# A minibinder against a Bacillota antitoxin

The starting design is an 89-residue minibinder whose three helices and short strand meet an antitoxin from Bacillota.

Target sequence: MLQIKPVSELRNYNKVLDKVKKDEPVFLTKNGYGKFAIIDIEEYDEFSAALELLNKLKKAEKSKHYNFDDVKGELFN

Starting design: PPRLLSRAEARRVKRQMRRSLRKLLRVLNQIHGVLVPEGAIDLSRETISAARGVIADPNPDEDTAAHADILTDQIALFIAYLRRLAREQ

Predicted complex (target, then binder):
């Protein structure tokens, strides 16, 4: 469910926080455009781990390359 | 200390993990003639091993469930990365 609320709704912060669940972040608008997001902390941990993986893959692009056909069999065992 | 999952919760987490792992293995099997960095091969091995660990865990707890959620996202990113790499070659 898309949850978009003006920042002013934080005057009643408990009401806003009660809406935050995994896969249901609350987006806060200021002057009609998105400014902040409130997300579940476990979901943030998932995002952080995903970003770390992407950075590791980006760094790995500089390593020695192999024809995947030669090595992929090890991964199915 | 993290709470042990109920039997129903454990089955749901393991089913999620098997589904994600099966998808990754399917994509890995479909890739042919692609040059892949050693670092990406190492990360694939680590991800598969971790997913198998979740599936095999006799006493999964809340940390196991959180780890499965992380691995599900990482597997999706790996699949996207592999498909992009194959497309670019």
């Amino acid at each position: 469910m898309l949850q978009i609320k003006p920042v002013s709704e934080l005057r009643n912060y408990n009401k806003v926080l009660d809406k935050v669940k995994k896969d249901e972040p609350v987006f806060l608008t200021k002057n009609g455009y998105g400014k902040f997001a409130i997300i579940d902390i476990e979901e943030y941990d998932e995002f952080s781990a995903a970003l770390e993986l992407l950075n590791k893959l980006k760094k790995a692009e500089k390593s020695k390359h192999y024809n995947f056909d030669d090595v992929k069999g090890e991964l199915f065992n | 200390p993290p709470r042990l999952l109920s039997r129903a919760e454990a089955r749901r987490v393991k089913r999620q993990m098997r589904r994600s792992l099966r998808k990754l293995l399917r994509v890995l099997n479909q890739i042919h003639g692609v040059l892949v960095p050693e670092g990406a091969i190492d990360l694939s091995r680590e991800t598969i091993s971790a997913a198998r660990g979740v599936i095999a865990d006799p006493n999964p707890d809340e940390d196991t469930a959180a780890h499965a959620d992380i691995l599900t996202d990482q597997i999706a990113l790996f699949i996207a990365y592999l498909r992009r790499l194959a497309r670019e070659q």

The binder's strand pairs with target H65 to N67. Its first two helices gather around target F68, L75 and F76, while its third follows the target helix running through E46, L53 and E61. All structures and binding effects here are computed predictions, not laboratory measurements.

Each candidate alters the incumbent, the best design so far. Substitutions always refer to the binder.

## Along the third helix

What does D73R do? Predicted affinity holds level, so the starting design stays. Arginine replaces a like-charge pairing with a salt bridge to target E46. Elsewhere, binder D69 loses its salt bridge to target K22 and binder Y81 its hydrogen bond to target E61, which may offset the gain.

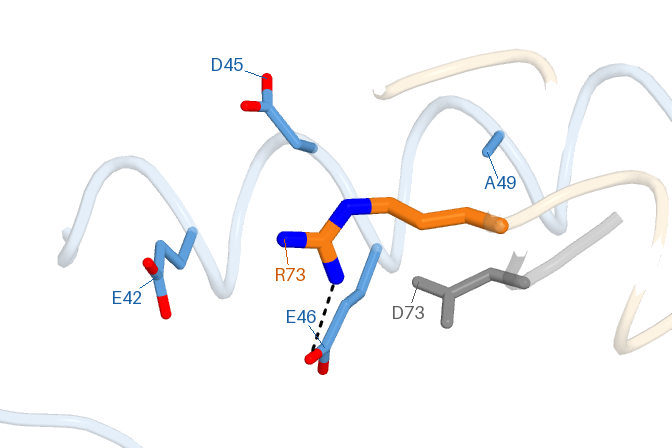
D73R beside target E42, D45, E46 and A49, with the old side chain gray, the new one orange and target residues blue. Dashes in these pictures mark polar contacts in a single prediction; the discussion ignores those that don't recur across predictions.

How does L77V/F78L fare? Predicted affinity rises, making this the incumbent. Position 77 still touches target A50 and L54, position 78 still touches target L57, and both now reach target L53, although binder S44 leaves target L75. Smaller aliphatic side chains may fit this leucine-rich face better, but neither substitution can be credited alone.

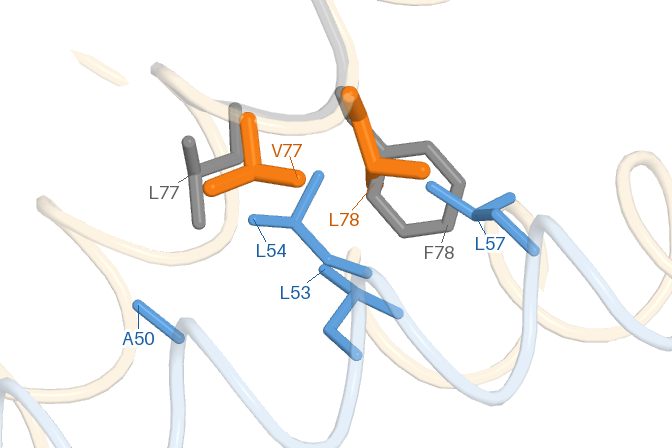
L77V/F78L with target A50, L53, L54 and L57.

## The first helix, its loop and the acidic patch

What follows from L25I/D73N? Predicted affinity scarcely moves, and the incumbent stands. In the first helix, isoleucine preserves leucine's contact with target F76. Asparagine removes the negative charge near target E46 but only grazes that residue.

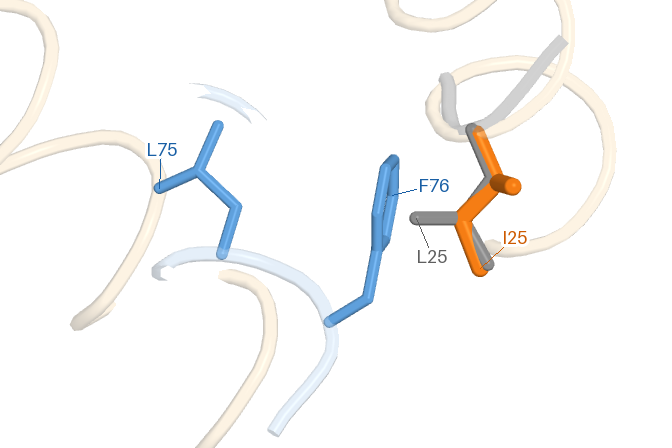
L25I near target L75 and F76.

What about G33Q/D69Y? Predicted affinity falls sharply, and the pair is dropped. In the incumbent, loop residue G33 makes a backbone hydrogen bond to target D69, while the binder's own D69 lies by target K22 and E46. The candidate cannot be placed reliably. The loop may need glycine's flexibility, or tyrosine may be too bulky.

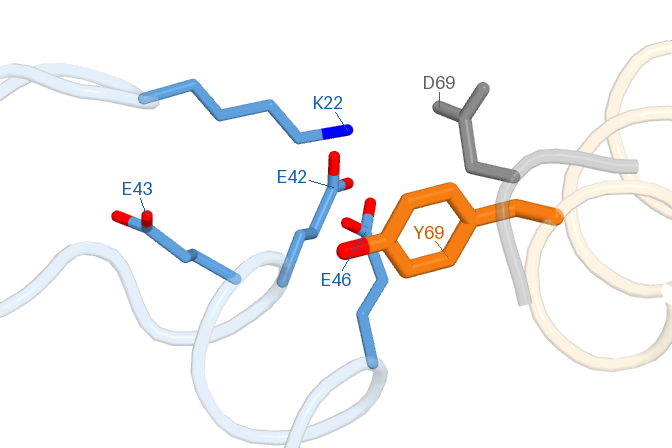
D69Y laid onto the earlier design's pose, with target K22, E42, E43 and E46.

Does I31K change anything? Predicted affinity is about the same, so isoleucine stays. Lysine still rests against target F68, plausibly through its hydrocarbon stem, although this loop position loses its backbone hydrogen bond to target K72.

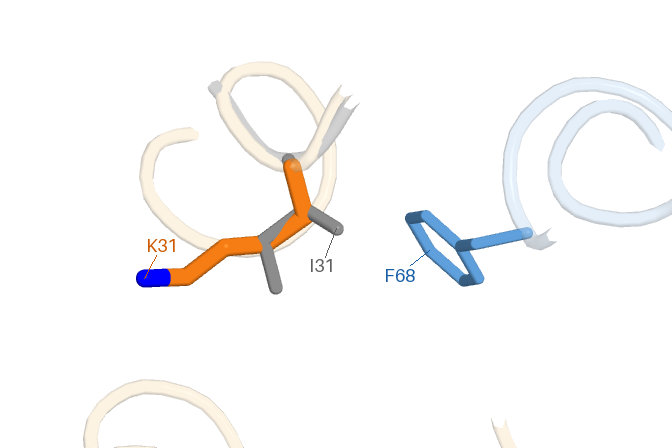
I31K beside target F68.

Where does L25E/D69G lead? To a rise in predicted affinity, and both substitutions are carried forward. Glutamate maintains the contact with target F76. Glycine gives up the salt bridge to target K22 but removes a negative charge beside target E46, and neighboring binder I70 gains contact with target A49. Relief of repulsion could contribute, though the two substitutions are not tested separately.

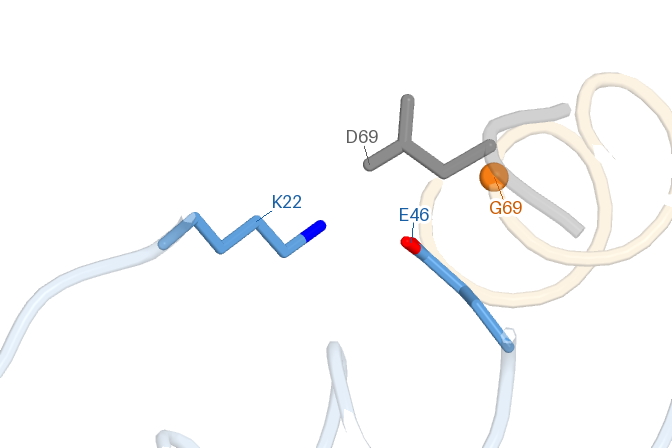
D69G with target K22 and E46.

## Around target F68

What is the effect of V36I? Predicted affinity is steady, and valine remains. Either side chain at this strand position touches target F68, and the backbone pairing with target Y66 persists. The extra carbon seems to add little.

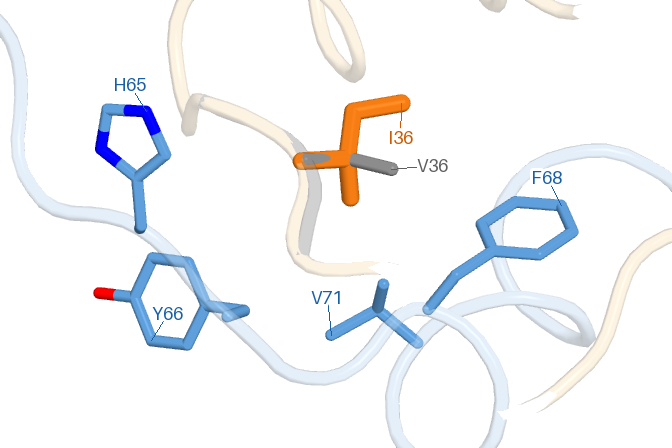
V36I among target H65, Y66, F68 and V71.

And L28A? Predicted affinity rises, giving a new incumbent. Alanine in the first helix loses leucine's contact with target L75 but keeps those with target F68 and F76. Binder L24 and I48 now reach target F76, and binder L82 reaches target F68. The smaller side chain probably lets surrounding residues close around these aromatic rings.

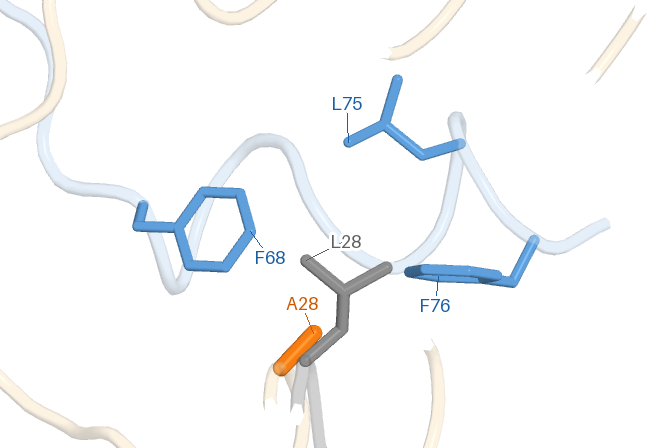
L28A with target F68, L75 and F76.

## The second and third helices

What happens with I31K/Q74I? There is a large fall in predicted affinity, and neither substitution is kept. No dependable bound arrangement emerges. In the incumbent, Q74 lies against target A49 and L53 and hydrogen-bonds to the A49 backbone, which an isoleucine side chain cannot do. Since I31K alone is neutral in an earlier design, suspicion falls on Q74I.

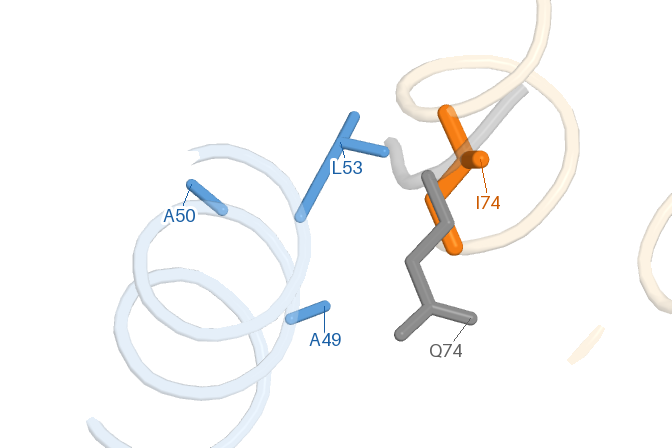
Q74I near target A49, A50 and L53.

How does A40Y/Q74Y compare? Predicted affinity falls steeply, leaving the incumbent in place. In the second helix, A40 only brushes the target, whereas Y40 meets target L57 and F68. Y74 still touches target A49 and L53 but lacks glutamine's hydrogen bond, and binder G39 loses its bond to target S63. The added bulk may disturb the fit.

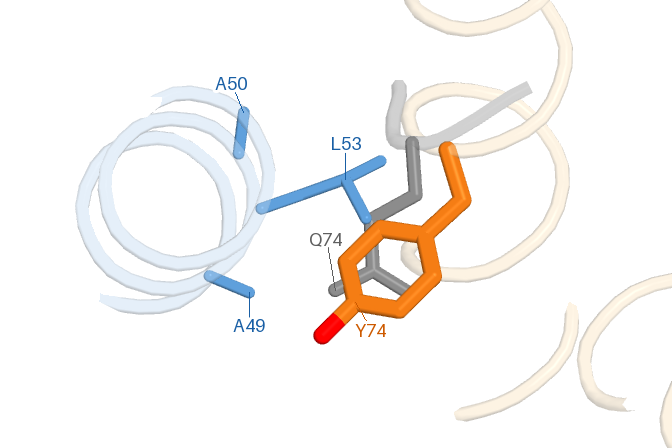
Q74Y beside target A49, A50 and L53.

What comes of R52K/D73V? No clear change in predicted affinity, and no change of incumbent. Lysine in the second helix loses arginine's hydrogen bond to the backbone of target F76. Valine sheds the negative charge and contacts target E46 and A50, while binder Q74 loses its bond to target A49. Gains and losses may cancel.

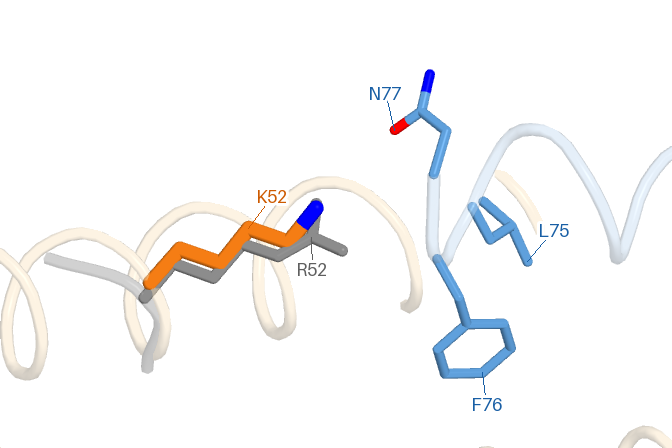
R52K with target L75, F76 and N77.

Does A40W/I41V make a difference? Predicted affinity falls, so the candidate is set aside. Tryptophan reaches target L57, F68 and L75, but valine largely gives up isoleucine's hold on target Y66 and V71. Binder Q74 again loses its hydrogen bond. Crowding at 40, a gap at 41 or both could be responsible.

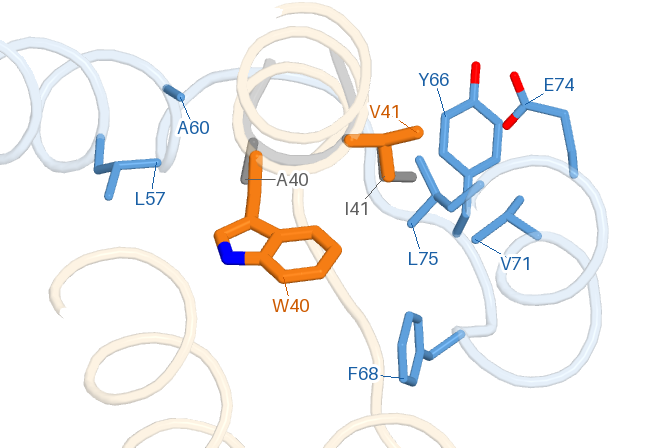
A40W/I41V among target L57, A60, Y66, F68, V71, E74 and L75.

## The strand and the third helix

What does V36I/Q74F bring? A fall in predicted affinity, so the incumbent holds. I36 retains the strand contacts, and V36I is neutral alone in an earlier design, which points toward Q74F. Phenylalanine adds contact with target A50 but cannot hydrogen-bond to target A49. Binder I31, L35 and R45 also lose contacts, suggesting a wider shift.

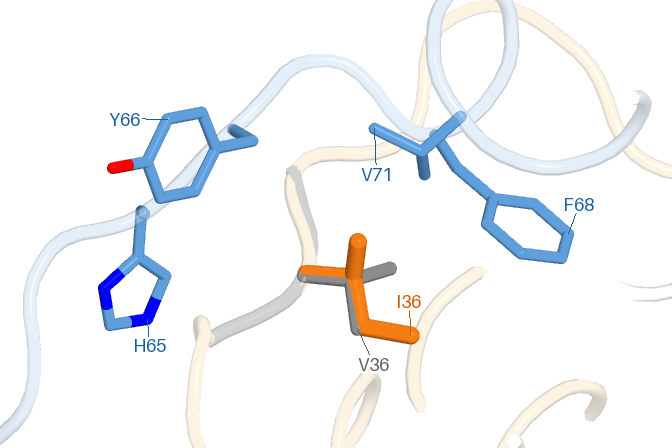
V36I with target H65, Y66, F68 and V71.

How does P37N/I70H turn out? Predicted affinity falls a long way, and the pair is discarded. The incumbent's P37 nestles against target A60, E61 and H65, and its I70 against target D45, E46 and A49. More polar replacements might spoil either fit, but with no trustworthy model of the complex the cause stays open.

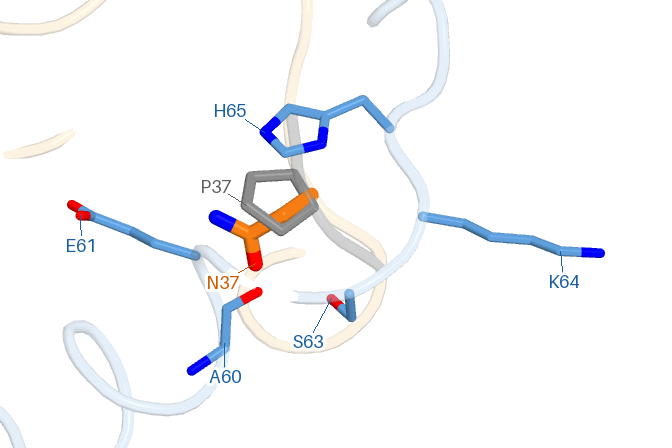
P37N near target A60, E61, S63, K64 and H65.

What about V36L/R84K? Predicted affinity is essentially unchanged, and neither is adopted. Leucine preserves the backbone pairing with target Y66 and the contact with target F68. Lysine in the third helix loses arginine's salt bridge to target E61, which suggests that this bridge is dispensable.

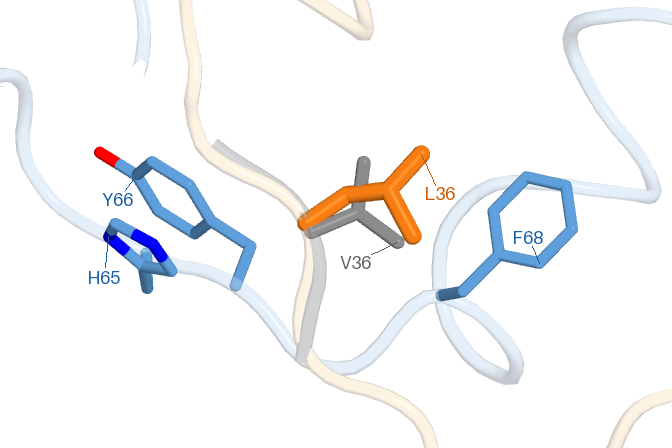
V36L beside target H65, Y66 and F68.

What does L35H do? It leaves predicted affinity about level, so leucine stays. Leucine touches target H65 and N67, whereas histidine touches target Y66 and N67. This strand position appears to tolerate a more polar side chain.

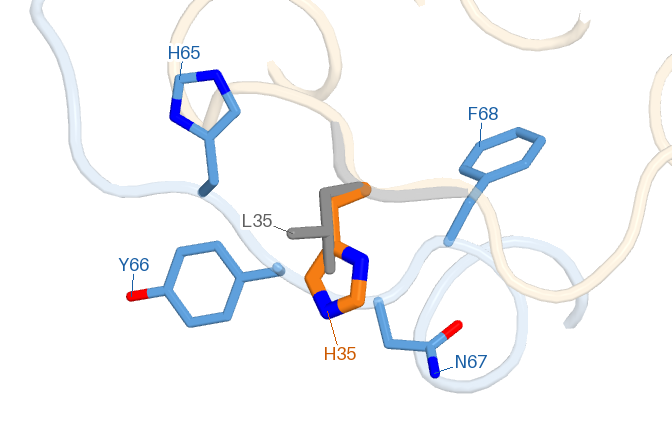
L35H with target H65, Y66, N67 and F68.

## The whole interface

The best design carries L25E/L28A/D69G/L77V/F78L. Its predicted affinity is far above that of the start, and its interface is modelled with confidence.

Final design: PPRLLSRAEARRVKRQMRRSLRKLERVANQIHGVLVPEGAIDLSRETISAARGVIADPNPDEDTAAHAGILTDQIAVLIAYLRRLAREQ

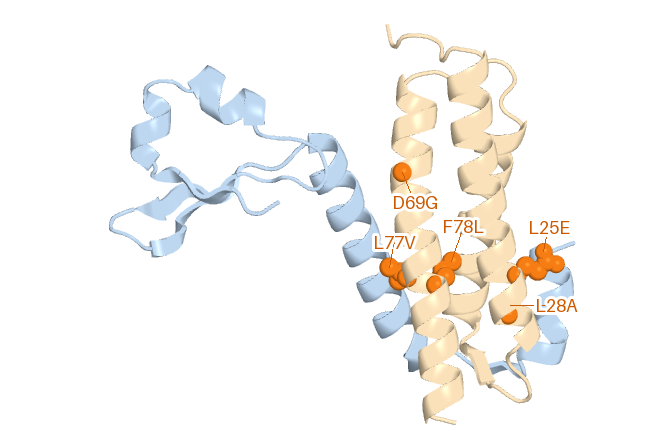
The final complex, with the target pale blue, the binder pale orange and side chains that differ from the start as orange spheres.

The predictions favor a binder that pairs its backbone at 34, 36 and 38 with target F68, Y66 and K64 and covers the hydrophobic surfaces on either side. Valine, isoleucine and leucine all appear to serve at binder position 36. Around target F68, L75 and F76, the preference is for a small alanine at binder position 28, surrounded by nonpolar L24, I48 and L82. Against target L53, L54 and L57, it is for the aliphatic binder pair V77 and L78.

Binder E25 and G69 are favored together, while no candidate that removes the charge at 73 shows a net predicted gain. Glutamine is best retained at 74: every candidate with a hydrophobic or aromatic replacement falls in predicted affinity, though each carries another substitution and the hydrogen bond alone may not explain it. On similarly paired evidence, the predictions favor keeping binder G33, P37, I41 and I70 and avoiding large aromatic side chains at 40 and 69.